# Substitutions in a minibinder against an Xre-like antitoxin protein

The target is an antitoxin Xre-like helix-turn-helix domain-containing protein from Pseudomonadota, and the sequence shown may be one domain of it. The binder is a 68-residue minibinder.

Target sequence: MLEPVQFAPEDVTVQPVAEADKITAIVKAVVRAADAWGLSNTEAAALFDVPSATWSRMKAGTYKGTLDQDKVTRASLLIGLFKGLRLLFNGPLTYGWPKSANTGPGFNGRTPVQVMCDGGIPAMMKVRQHIDALRGGV

Starting binder sequence: SNIVDDDKIIDIYNFLMIEGVDPKKLKKLYKEEKKKKGSLTDEEVYELLKKVEPDNKILLENFKKFFL

The site on the target combines a hydrophobic surface, including Phe89, Pro92, Leu93, Trp97, Ile131 and Leu134, with a more polar loop running from Ser100 to Gly104. The starting binder meets it mainly through helices 1 and 4. Helix 1 presents Asp11, Asn14, Phe15, Met17, Ile18 and Glu19, while helix 4 presents Ile58, Asn62, Lys65 and Phe66.

All structures and outcomes here are predictions from a structural model, plausible but untested by experiment. Each variant is made from, and compared with, the best design so far, called the working design.

## p.Asn14Tyr and p.Glu19Leu

With p.Asn14Tyr and p.Glu19Leu together, predicted affinity falls sharply. In the working design, binder Asn14 rests against target Phe89, and the side chain of binder Glu19 hydrogen-bonds to target Trp97 and Asn102. Leucine cannot form those bonds, and tyrosine needs much more room than asparagine. Either could be responsible, but the variant cannot be placed reliably on the target, so its contacts are unknown. Neither substitution is kept.

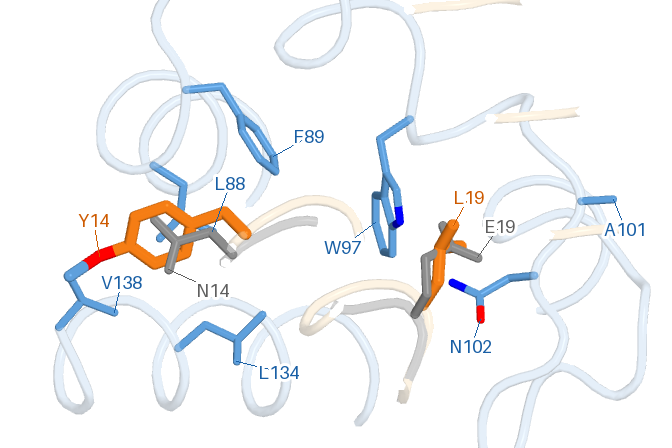
Binder p.Glu19Leu and p.Asn14Tyr near target Phe89, Trp97 and Asn102, with old side chains in gray, new ones in orange and target residues in blue. Only one of the repeated predictions is pictured each time, with dashes for its possible hydrogen bonds; the text follows the consensus of the predictions, so the two can differ.

## p.Asp11Lys and p.Phe66Tyr

The variant carrying p.Asp11Lys and p.Phe66Tyr is a poorer predicted binder and is set aside. Binder Asp11 originally touches target Phe89, while binder Phe66 lies across target Pro92, Leu93, Gly96 and Ser100. One substitution reverses a charge and the other adds a hydroxyl to a ring. With no dependable model of the new complex, this variant alone cannot separate their effects.

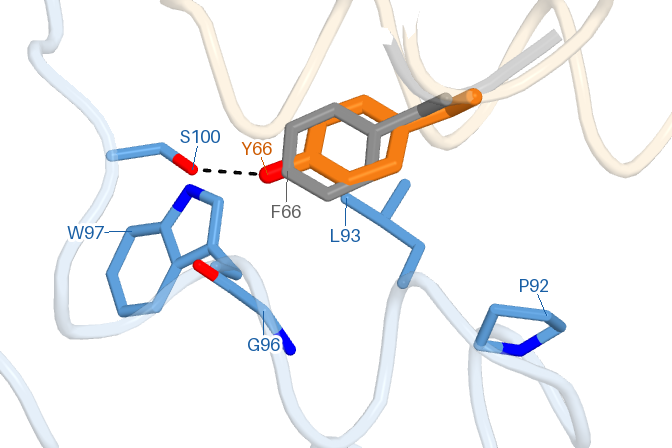
Binder p.Phe66Tyr beside target Pro92, Leu93, Gly96 and Ser100.

## p.Asp11Glu and p.Phe66Leu

Predicted binding is greatly reduced by p.Asp11Glu with p.Phe66Leu, so the working design stands. Both look conservative, since one preserves charge and the other hydrophobicity. However, glutamate carries its charge farther out beside target Phe89, and leucine lacks the flat face that phenylalanine offers target Pro92 and Gly96. Shape may matter at either position, though the bound arrangement is too uncertain to confirm this.

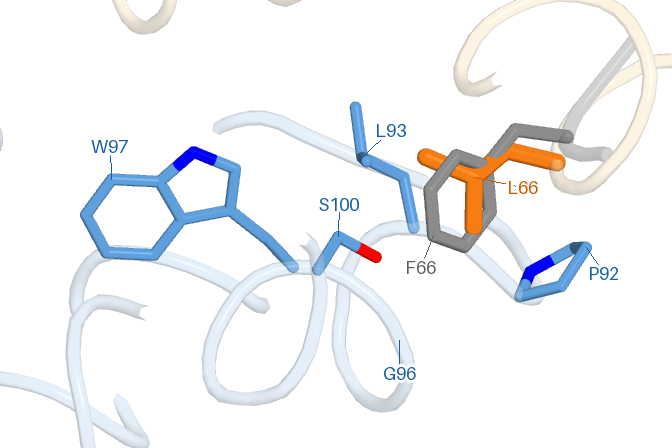
Binder p.Phe66Leu with target Pro92, Leu93, Gly96 and Trp97.

## p.Ile58His and p.Phe66Gln

Combining p.Ile58His and p.Phe66Gln is predicted to destabilize the complex severely. Binder Ile58 normally sits against target Ala101 and Thr103, and binder Phe66 covers the patch around target Leu93. Making both helix 4 residues more polar plausibly weakens this packing, although no trustworthy structure emerges for the variant. Both substitutions are dropped.

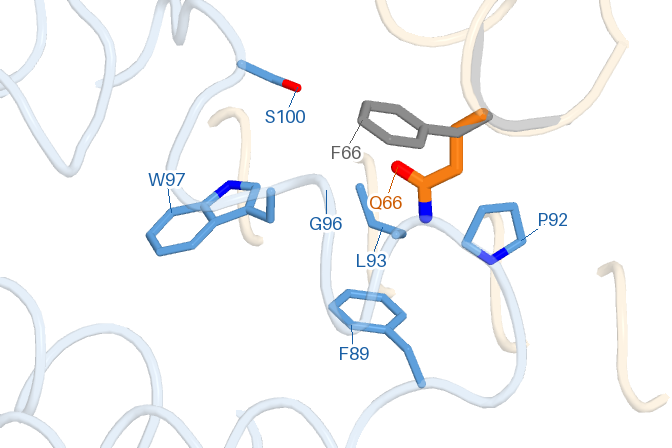
Binder p.Phe66Gln, with the variant superimposed on the earlier design's pose, near target Pro92, Leu93, Gly96 and Ser100.

## p.Phe66Tyr

On its own, p.Phe66Tyr leaves predicted binding essentially unchanged. The tyrosine preserves the ring's contacts with target Pro92, Leu93, Gly96 and Ser100, and adds hydrogen bonds to Ser100 and the Gly96 backbone. These may only repay the cost of taking the hydroxyl out of water. The result also suggests that the earlier loss with p.Asp11Lys came from the lysine, or from the pairing. The working design retains Phe66.

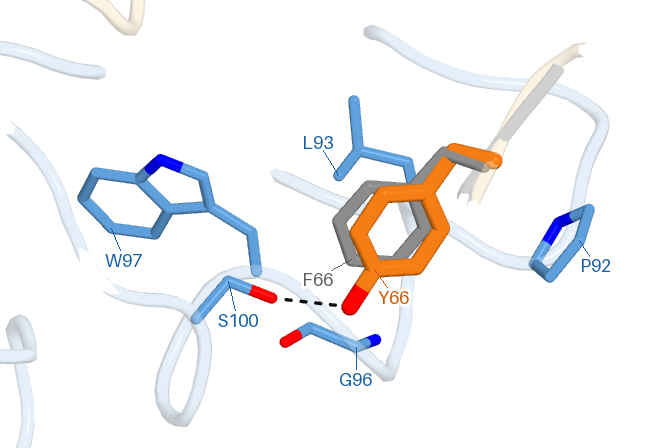
Binder p.Phe66Tyr among target Pro92, Leu93, Gly96, Trp97 and Ser100.

## p.Glu19His and p.Ile58Tyr

Predicted affinity is lower with p.Glu19His and p.Ile58Tyr, and neither is carried forward. Both original binder residues meet the target's polar loop, Glu19 at Asn102 through Gly104 and Ile58 at Ala101 and Thr103. Bulky rings may fit poorly against this loop, but the variant's position on the target is unresolved, so that remains a guess.

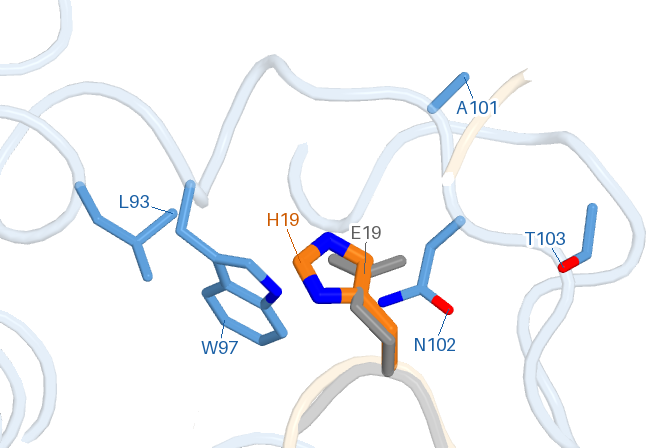
Binder p.Glu19His near target Trp97, Ala101, Asn102 and Thr103.

## p.Met17Arg

With p.Met17Arg, predicted affinity rises. Binder Met17 simply leans on target Leu134. Arginine maintains that contact, reaches target Gly137 and hydrogen-bonds to the Leu134 backbone. It probably suits this spot because its hydrocarbon stem can pack like methionine while its tip donates hydrogen bonds, and backbone carbonyls near the end of a helix are often free to accept them. This variant becomes the working design.

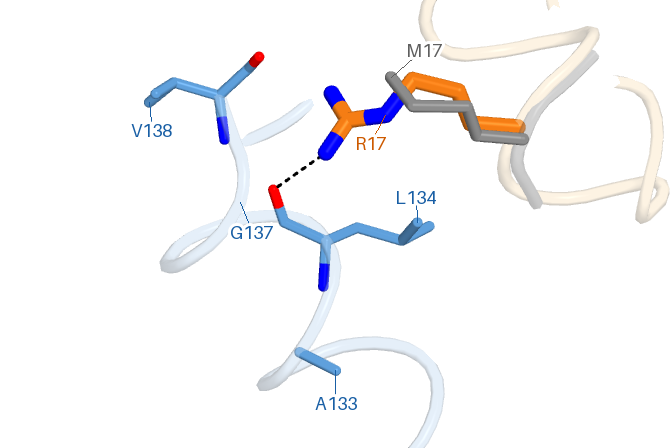
Binder p.Met17Arg beside target Ala133, Leu134, Gly137 and Val138.

## p.Asp11Tyr and p.Arg17Phe

Introducing p.Asp11Tyr and p.Arg17Phe gives a much poorer predicted binder. In the working design, binder Asp11 now hydrogen-bonds to the backbone of target Asn90, as Arg17 does to that of target Leu134. Phenylalanine cannot replace the arginine's bond, and tyrosine is unlikely to reproduce the short aspartate's geometry. These are inferences, because the variant has no convincing bound arrangement. Asp11 and Arg17 stay.

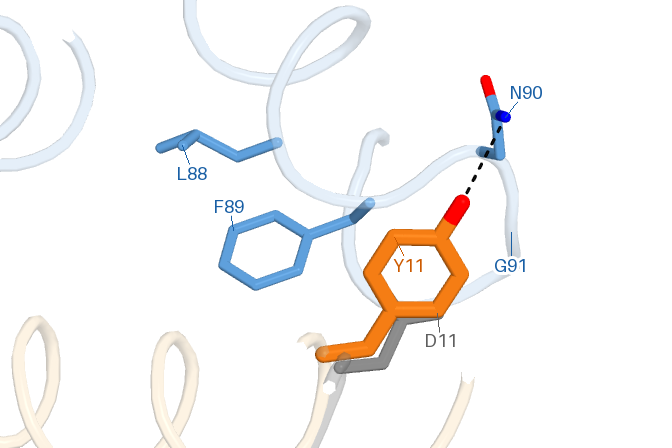
Binder p.Asp11Tyr next to target Leu88, Phe89, Asn90 and Gly91.

## p.Phe15Met and p.Ile58Leu

The pair p.Phe15Met and p.Ile58Leu improves predicted binding. Binder Met15 touches target Leu93, as the phenylalanine did, and binder Leu58 adds target Asn102 to the existing contacts with Ala101 and Thr103. Elsewhere, binder Phe67 comes against target Leu93, and binder Glu19 recovers contacts seen at the start, packing against target Asn102 and bonding backbone to backbone with Gly104. Flexible methionine may let the helices settle differently, but the credit cannot yet be divided. Both substitutions enter the working design.

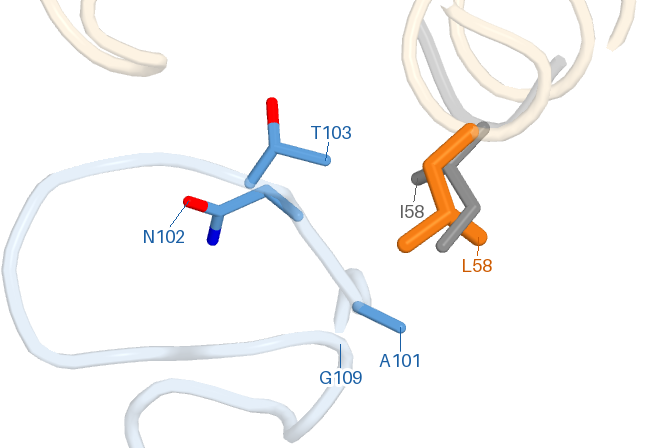
Binder p.Ile58Leu with target Ala101, Asn102, Thr103 and Gly109.

## p.Leu58Ile

Reverting through p.Leu58Ile leaves predicted affinity about the same. In this background, isoleucine reaches target Ala101, Asn102 and Thr103 just as leucine does. The two appear interchangeable, which points to p.Phe15Met as the likelier source of the preceding gain. The working design keeps Leu58.

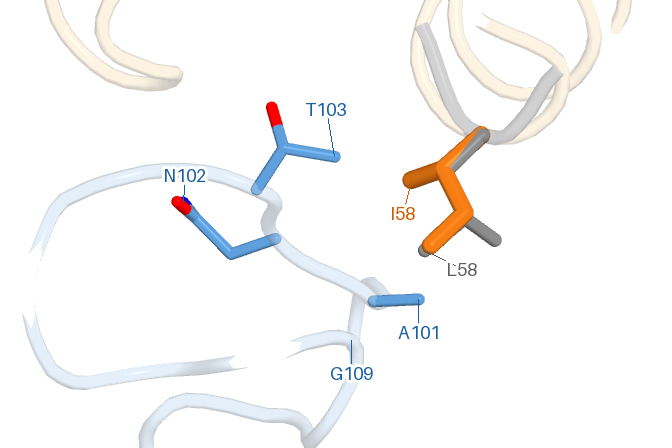
Binder p.Leu58Ile beside target Ala101, Asn102 and Thr103.

## p.Asn14Asp and p.Leu58Ile

When p.Asn14Asp accompanies p.Leu58Ile, predicted affinity falls steeply. Binder Asp14 still lies against target Leu88 and Phe89, but the asparagine's hydrogen bond to the Leu88 backbone is gone. Binder Ile58 loses touch with target Asn102, while the backbone of binder Glu19 gains a bond to target Thr103.

Since p.Leu58Ile alone is neutral, p.Asn14Asp is the probable cause. An amide can donate a hydrogen bond to a backbone carbonyl, whereas a carboxylate of nearly the same shape cannot, and it also brings charge to a hydrophobic surface. The variant is discarded.

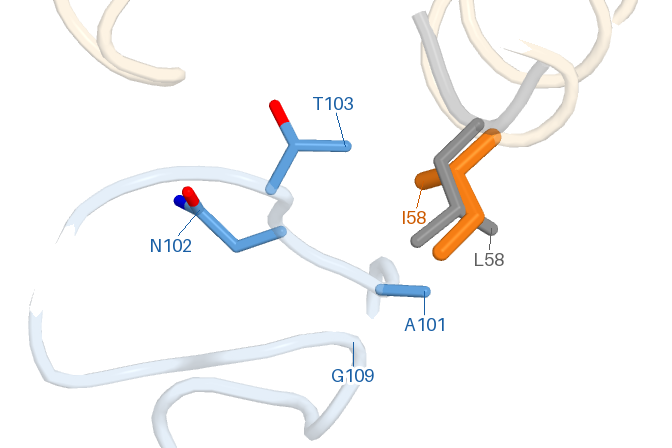
Binder p.Leu58Ile near target Ala101, Asn102, Thr103 and Gly109.

## p.Phe67Tyr

The substitution p.Phe67Tyr makes no appreciable difference to predicted binding. The ring exchanges its contact with target Leu93 for one with Pro92, and binder Glu19 picks up hydrogen bonding to target Thr103. As at position 66, additional hydrogen bonds need not raise predicted affinity. Phe67 remains in the working design.

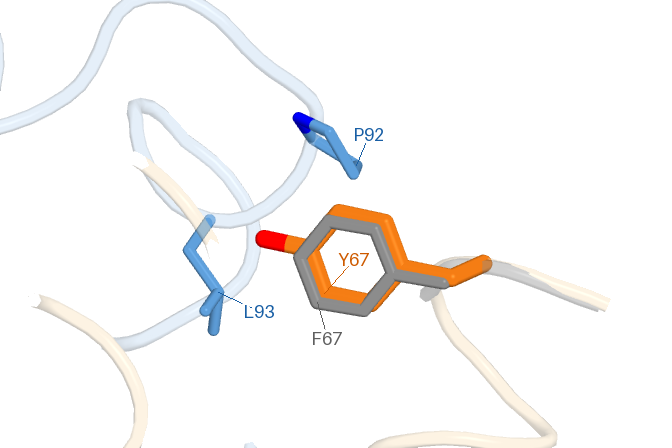
Binder p.Phe67Tyr alongside target Pro92 and Leu93.

## p.Asn62Gly

With p.Asn62Gly, predicted affinity is far lower. Binder Asn62 hydrogen-bonds to target Ser100 and the Ala101 backbone, whereas glycine makes no persistent contact. The backbone bond between binder Glu19 and target Gly104 disappears too. Asparagine thus seems to help hold the binder against the target loop, and glycine may also loosen helix 4. The substitution is not adopted.

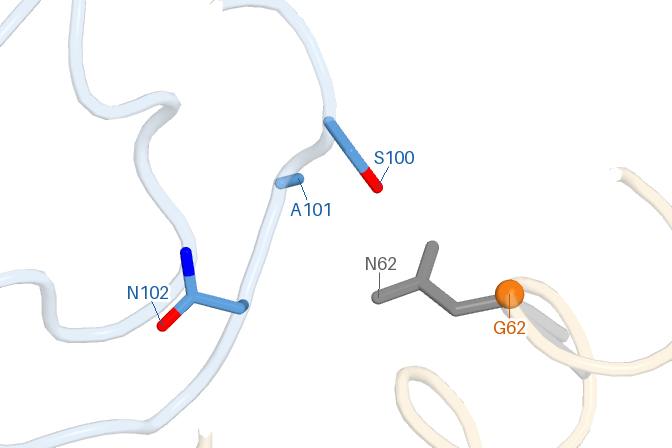
Binder p.Asn62Gly with target Ser100, Ala101 and Asn102.

## p.Phe66Pro

The substitution p.Phe66Pro is predicted to destabilize the complex greatly, and it is rejected. It removes the aromatic ring that spans target Pro92, Leu93, Gly96 and Ser100. Proline also lacks the backbone NH used in helical hydrogen bonding, so it may distort the end of helix 4. Without a reliable structure, these explanations cannot be distinguished.

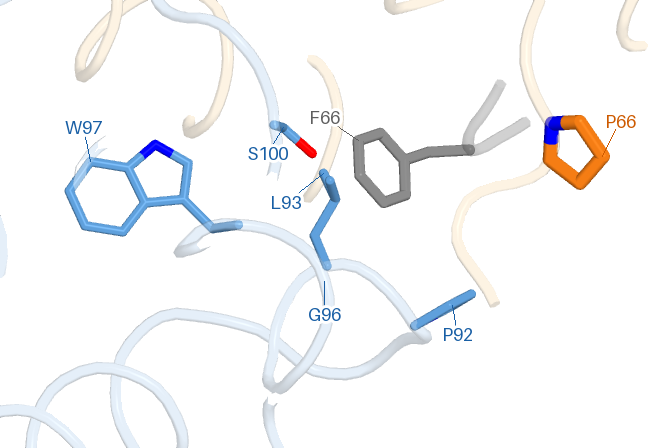
Binder p.Phe66Pro near target Pro92, Leu93, Gly96 and Ser100.

## p.Glu19Ser and p.Leu58Ile

Together, p.Glu19Ser and p.Leu58Ile make a better predicted binder. In the working design, binder Glu19 touches target Asn102 but no longer shows its original side-chain hydrogen bonds. Serine gives up that contact, preserves the backbone bond to target Gly104 and bonds through its own backbone to target Thr103. The backbone of binder Ile18 gains a bond to target Asn102, and binder Arg17 regains contact with target Gly137. Binder Ile58 touches target Ala101 and Thr103, but not Asn102.

Because p.Leu58Ile alone changes little, serine probably drives the gain, perhaps by letting the binder backbone approach the loop more closely. Both substitutions are carried forward.

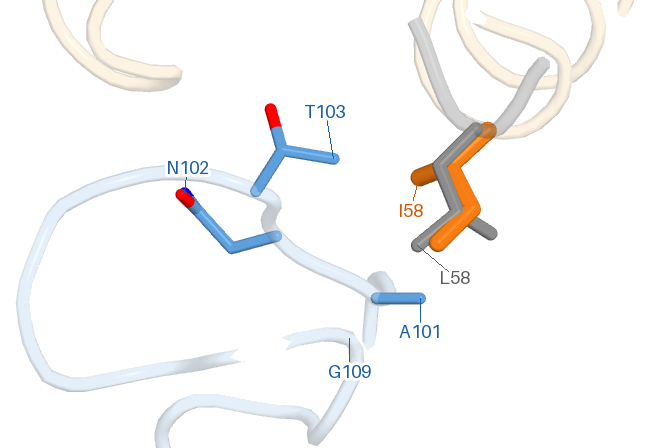
Binder p.Leu58Ile alongside target Ala101, Asn102 and Thr103.

## p.Asp11Asn and p.Ile18Val

With p.Asp11Asn and p.Ile18Val, predicted binding is reduced. Binder Asn11 still meets target Phe89 and the Asn90 backbone, and adds a bond to the Asn90 side chain, but it loses the packing against Asn90 and the bond to the Gly91 backbone. Binder Val18 retains isoleucine's partners, including target Phe89, Trp97, Ile131 and Leu134, while binder Ser19 loses its bond to target Thr103. The altered bonding could explain the loss, as could looser filling by the smaller valine. Neither substitution is kept.

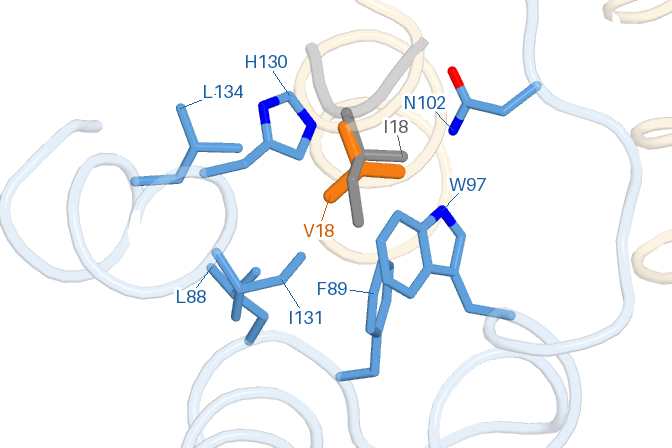
Binder p.Ile18Val among target Phe89, Trp97, Ile131 and Leu134.

## The final design

The best design overall carries p.Phe15Met, p.Met17Arg and p.Glu19Ser, with position 58 back at its original isoleucine. Its predicted affinity is far higher than that of the starting binder, and its interface is modelled with confidence.

Final binder sequence: SNIVDDDKIIDIYNMLRISGVDPKKLKKLYKEEKKKKGSLTDEEVYELLKKVEPDNKILLENFKKFFL

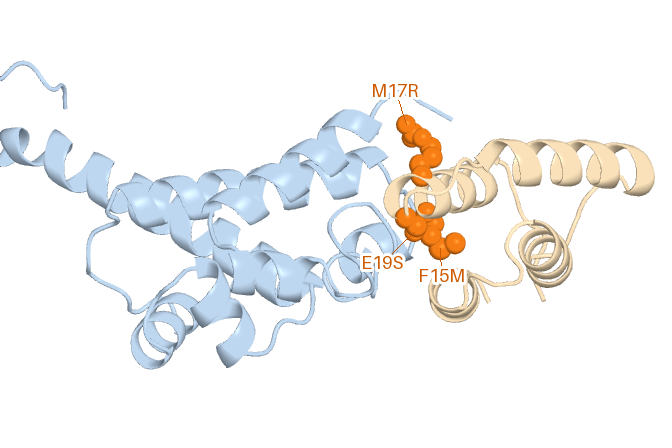
The whole final complex, with the target in pale blue, the binder in pale orange and side chains that differ from the start as orange spheres.

## What this target wants from a binder

On helix 1, the predictions favor hydrophobic packing surrounded by hydrogen bonds to the target backbone. Binder Ile18 sits among target Phe89, Trp97, Ile131 and Leu134, and Met15 appears preferable to phenylalanine against target Leu93. Around them, binder Asp11 bonds to target Asn90 and Gly91, Asn14 to target Leu88, and Arg17 to target Leu134 and Gly137. At position 19, the small serine is favored, with its backbone engaging target Thr103 and Gly104.

On helix 4, the predictions favor isoleucine or leucine at position 58, asparagine at 62 to bond with the target loop, and phenylalanine or tyrosine at 66 and 67, near target Pro92 and Leu93.

The clearest things to avoid are aspartate at binder position 14, glycine at 62 and proline at 66. The predictions also disfavor replacing Asp11, shortening Ile18, putting leucine at 19, removing the aromatic ring at 66, and introducing aromatic rings at 14, 17, 19 or 58, although that evidence comes largely from paired substitutions and is less certain for any single position.